Nanobody variants against an immunity protein 45 domain

Our target is an immunity protein 45 domain-containing protein from Bacteroidota.

Target sequence: MEKLIDYTETSIPRGTIFKCKGVYPYEEVVYFLLCELGDSYGLMVISGYKAGLVYVRFPKESIPEGYKFGLRADWLKENWQKWGYIDCQLKDVYICENTEMFSLL

Starting nanobody: EVQLVESGGGLVQPGRSLTLSCAASGFTSSNNIMGWYRQAPGKQRELVAAIIVGITFYADSVKGRFTISRDNAKNSIYLQMNSLRPEDTALYYCARIIIYGDDTDAVWGQGTQVTVSS

The site combines a strand surface, including target Ile17, Tyr31, Leu33 and Met44, with loops bearing Arg14 and Gly48 and a helix bearing Phe102. The nanobody meets it mainly through CDR2, CDR3 and the framework. Numbering runs sequentially along each chain. All structures here are modeled, and their implications for binding are estimates that no experiment has tested.

1. Val53Ile/Phe57Val underperforms the starting design in silico. In the starting CDR2, Val53 rests against target Met44, while Phe57 spans target Ile17, Thr99 and Phe102. The variant cannot be placed reliably on the target. Losing the aromatic ring may matter, but the two substitutions cannot be judged separately.

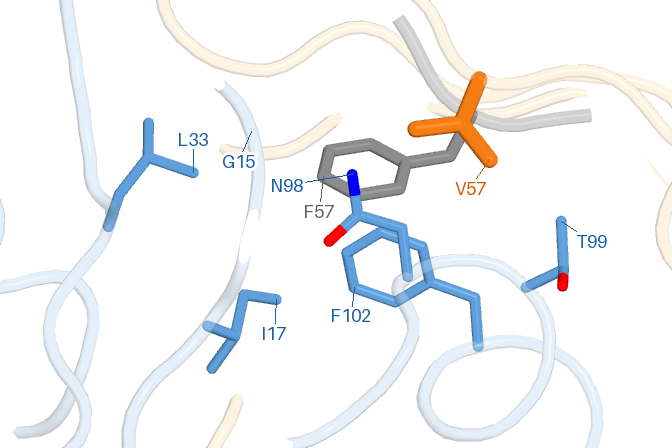
Binder Phe57Val, with the old side chain gray and the new one orange, near target Ile17, Thr99 and Phe102 in blue. Dashes in these pictures mark polar contacts in a single prediction; the description keeps to bonds found in a majority of the models.

2. Val53Phe/Gly101Val is computed to be unfavorable, so we keep the start. Bulk is added both opposite target Met44 and in CDR3, where the glycine only grazes target Val29 and Tyr31. No dependable binding arrangement emerges, leaving crowding or a strained loop as guesses.

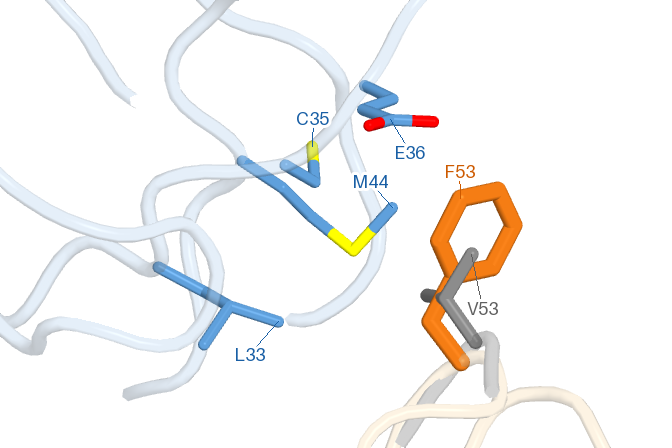
Binder Val53Phe beside target Leu33, Glu36 and Met44.

3. Asp103Lys/Asp105Ser is expected to enhance affinity, and both substitutions carry forward. Neither CDR3 aspartate has a stable target partner. The lysine finds none either, and the serine merely brushes target Leu104. Contacts do not explain the gain, although a less negative loop might contribute.

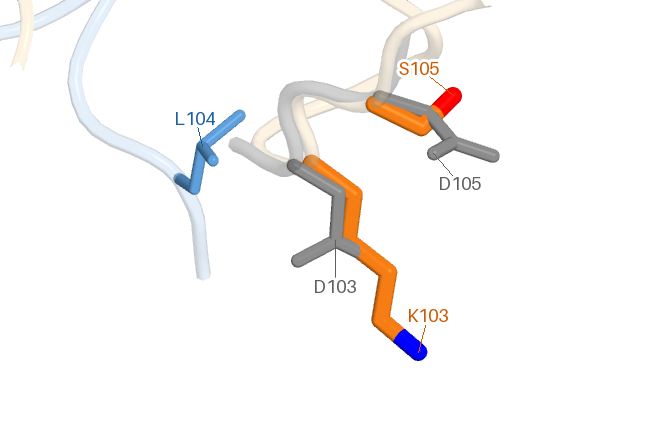
Binder Asp103Lys/Asp105Ser with target Leu104.

4. Ser29Leu/Gly54Asp is predicted to be helpful and gives the best design so far. In CDR2, a glycine that hardly reaches target Arg14 becomes an aspartate that forms a salt bridge with it. CDR1 position 29 stays off the interface, but nearby Asn31 gains contacts with target Met44 and Gly52. The charge pair is a plausible cause, though the leucine may also contribute.

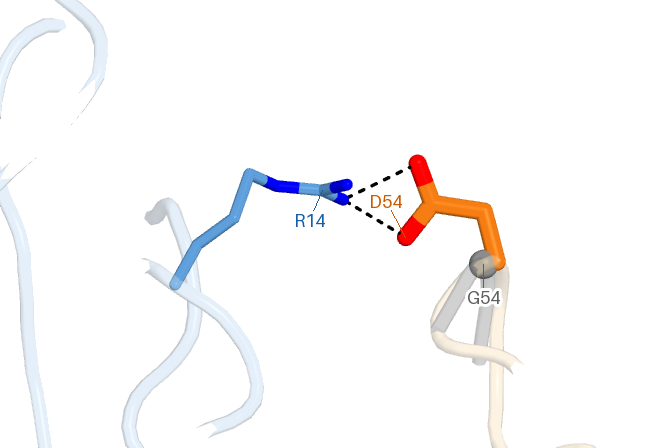
Binder Gly54Asp with target Arg14.

5. Ile52Val/Ile99Gln underperforms this new best in silico. At CDR2 position 52, the shorter valine keeps target Leu33 but trades Met44 and Ile46 for Phe102. In CDR3, glutamine retains the isoleucine's partners, including a backbone hydrogen bond to target Gly48. Binder Asn31 also loses its contacts, so thinner packing around target Met44 may be part of the cost.

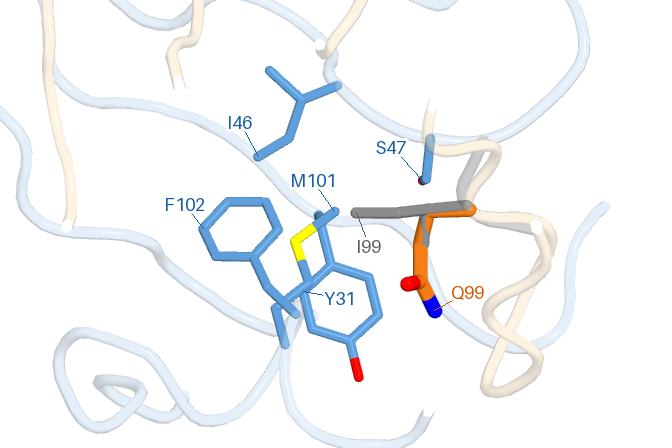
Binder Ile99Gln among target Tyr31, Ser47 and Met101.

6. Tyr100Ser is predicted to be harmless, but brings no gain and is not kept. The CDR3 tyrosine lies against target Gly48, which serine scarcely reaches. The ring's contact therefore seems to contribute little.

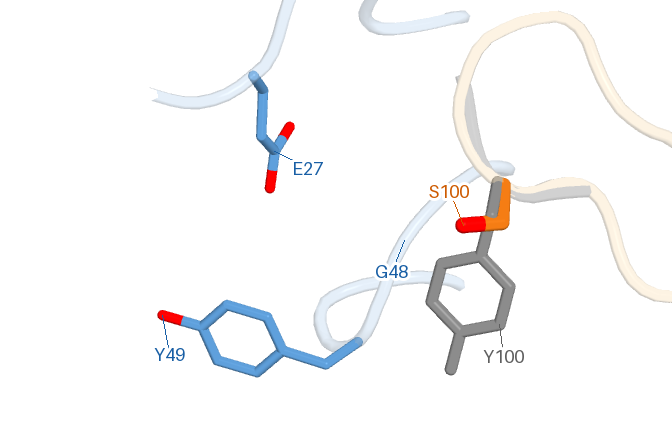
Binder Tyr100Ser near target Glu27, Gly48 and Tyr49.

7. Tyr100Gln is computed to be roughly neutral, and tyrosine stays. Glutamine exchanges the contact with target Gly48 for a hydrogen bond to target Glu27. With three different side chains faring alike, this position looks tolerant.

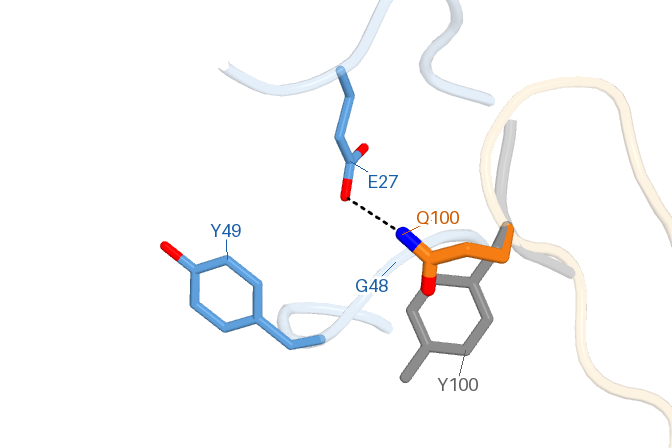
Binder Tyr100Gln near target Glu27, Gly48 and Tyr49.

8. Asn31Asp/Ala50Pro is expected to reduce affinity. Binder Asn31 touches target Met44 and hydrogen-bonds to the backbone of target Gly52; aspartate does neither. In CDR2, proline keeps the alanine's contact with target Phe102, while surrounding contacts shift. Aspartate lacks asparagine's amide donor and proline constrains the backbone, so either could be responsible.

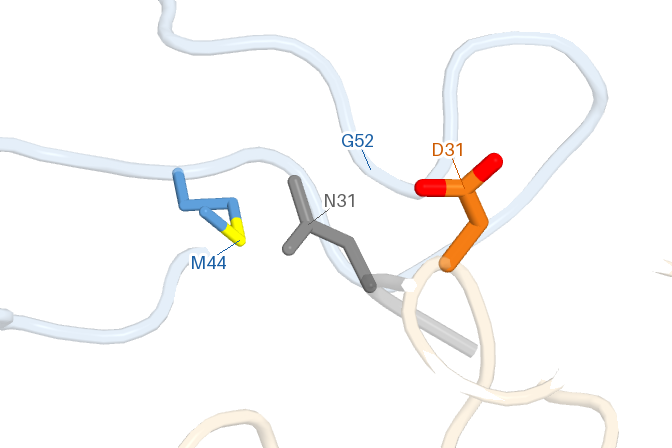
Binder Asn31Asp with target Met44 and Gly52.

9. On its own, Asp54Ile is predicted to be harmful. The salt bridge to target Arg14 disappears, and isoleucine only skims that residue and target Glu36. This suggests the charge pair is useful in this design, although framework contacts also slide from target Leu104 to Leu105.

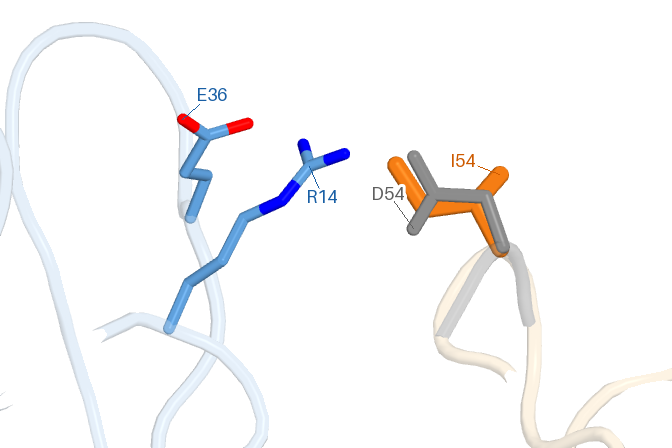
Binder Asp54Ile with target Arg14 and Glu36.

10. Ile55Met/Phe57Glu is computed to be strongly unfavorable. In the best design so far, these CDR2 residues cover a largely nonpolar patch: Ile55 meets target Arg14, Gly15 and Leu33, and Phe57 meets target Ile17 and Phe102. The variant has no trustworthy placement. Burying a carboxylate there could be costly, but methionine may share the blame.

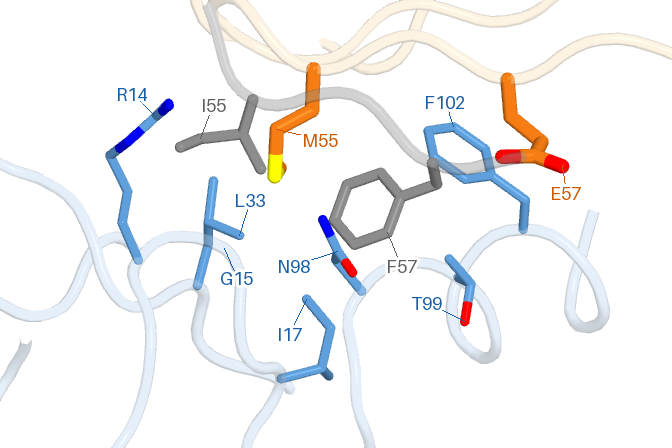
Binder Ile55Met/Phe57Glu near target Arg14, Ile17, Leu33 and Phe102.

11. Asp54Trp/Phe57Ile underperforms in silico. Tryptophan gives up the salt bridge to lie against target Cys35 and Glu36, hydrogen-bonding to the latter. Isoleucine keeps target Phe102 but leaves Ile17 for Asn98 and Thr99, and binder Asn31 loses its hydrogen bond. The new contacts apparently fail to repay the losses.

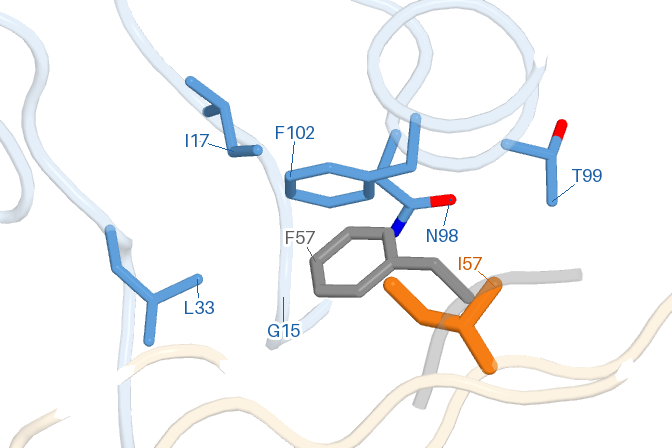
Binder Phe57Ile among target Ile17, Asn98, Thr99 and Phe102.

12. Ile55Leu is expected to reduce affinity sharply. Leucine keeps target Arg14, Gly15 and Leu33 and even adds Cys35, so the contacts do not account for the result. Simply moving a side chain's branch point can have a large predicted effect.

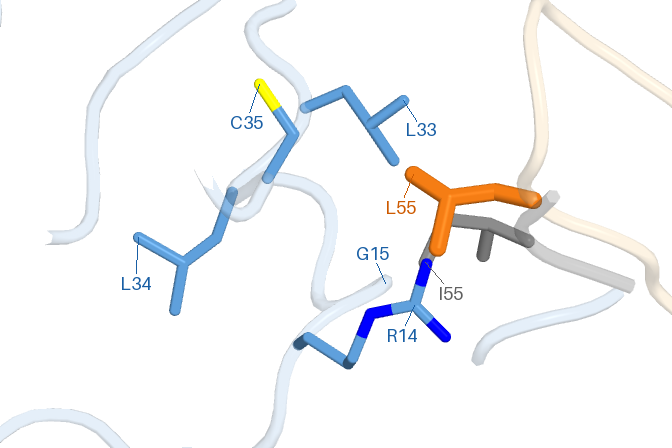
Binder Ile55Leu beside target Arg14, Gly15, Leu33 and Cys35.

13. Phe57Arg is predicted to be harmful. Arginine hydrogen-bonds to the backbone of target Gly15 and touches Thr99, but abandons the ring's packing against target Ile17 and Phe102. This single substitution suggests that covering those hydrophobic residues is worth more than the added polar bond.

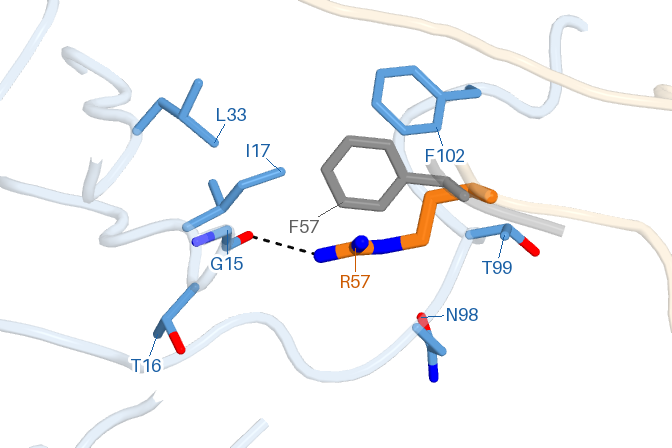
Binder Phe57Arg among target Gly15, Ile17, Thr99 and Phe102.

14. Asn31Ser/Ala59Leu is computed to be unfavorable. Serine loses target Met44 and the hydrogen bond to Gly52, keeping only a faint touch on the glycine. In CDR2, leucine loses the alanine's marginal contact with target Thr99. The CDR1 loss looks more substantial, but it is not tested alone.

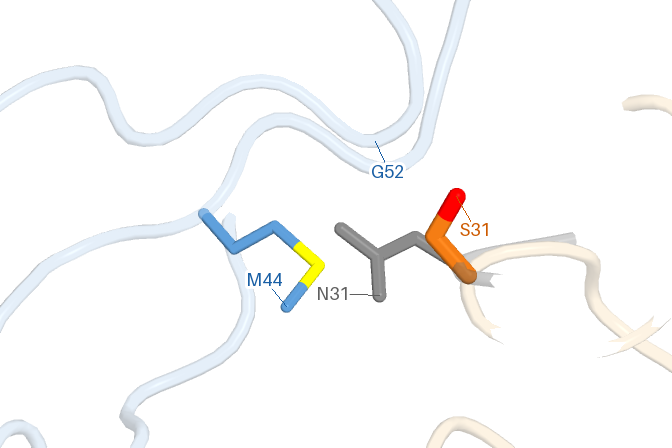
Binder Asn31Ser with target Met44 and Gly52.

15. Asp102Ser leaves predicted affinity about unchanged, so design 4 remains the best design so far. There, this CDR3 aspartate only grazes target Val29 and Tyr31. Serine hydrogen-bonds to target Glu28, and binder Tyr100 reaches target Glu27. Such polar contacts may gain little over contact with water.

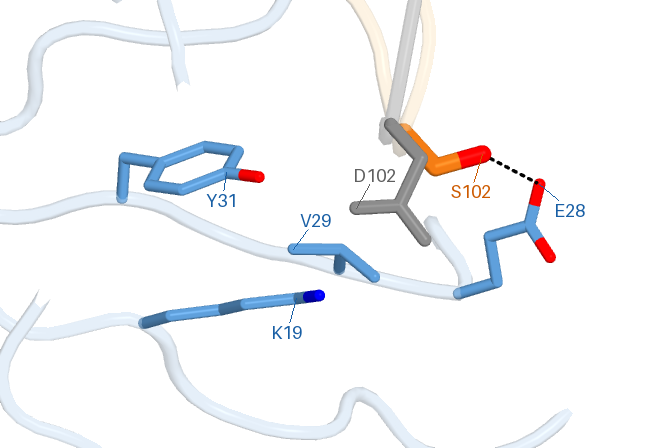
Binder Asp102Ser near target Lys19, Glu28, Val29 and Tyr31.

16. Ile55Tyr outperforms design 4 in silico and is kept. Tyrosine preserves the contacts with target Arg14, Gly15 and Leu33, adds Cys35, and hydrogen-bonds to the backbone of target Glu36. Because leucine also reaches that cysteine, the ring's shape or the hydrogen bond is the likelier explanation.

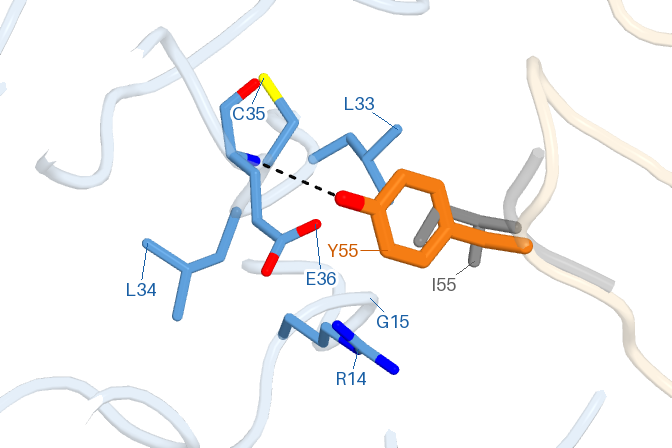
Binder Ile55Tyr beside target Arg14, Leu33, Cys35 and Glu36.

Design 16 is the best overall. It carries Ser29Leu/Gly54Asp/Ile55Tyr/Asp103Lys/Asp105Ser, far outperforms the start in silico, and has a confidently modeled interface.

Its sequence: EVQLVESGGGLVQPGRSLTLSCAASGFTLSNNIMGWYRQAPGKQRELVAAIIVDYTFYADSVKGRFTISRDNAKNSIYLQMNSLRPEDTALYYCARIIIYGDKTSAVWGQGTQVTVSS

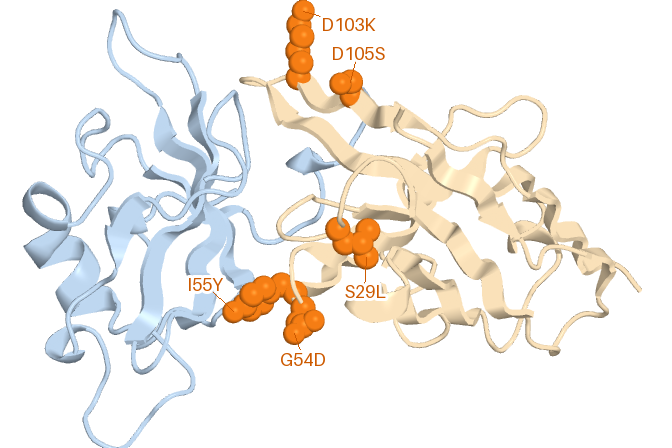
The whole final complex, with the target pale blue, the binder pale orange and the side chains that differ from the start as orange spheres.

So what does this target want? The predictions favor a hydrophobic cradle for target Phe102, including binder Ile33, Leu47, Ala50, Phe57 and Ile97. Hydrogen bonds to the target backbone come from binder Asn31, Tyr37, Tyr55, Ile99 and Thr104. Several of these positions are never varied, so their roles rest on the structure alone.

In the binder's CDR2, the predictions favor tyrosine at 55 and phenylalanine at 57. Aspartate is preferred to isoleucine at 54, although its salt bridge is not among the final design's contacts. Support for binder Asn31, Ile52, Val53 and Ile99, and for replacing the acids at 103 and 105, comes only from paired substitutions. Binder positions 100 and 102 tolerate the polar replacements tried. The models argue against leucine at 55, against charged or smaller side chains at 57, and against giving up established packing for an extra hydrogen bond.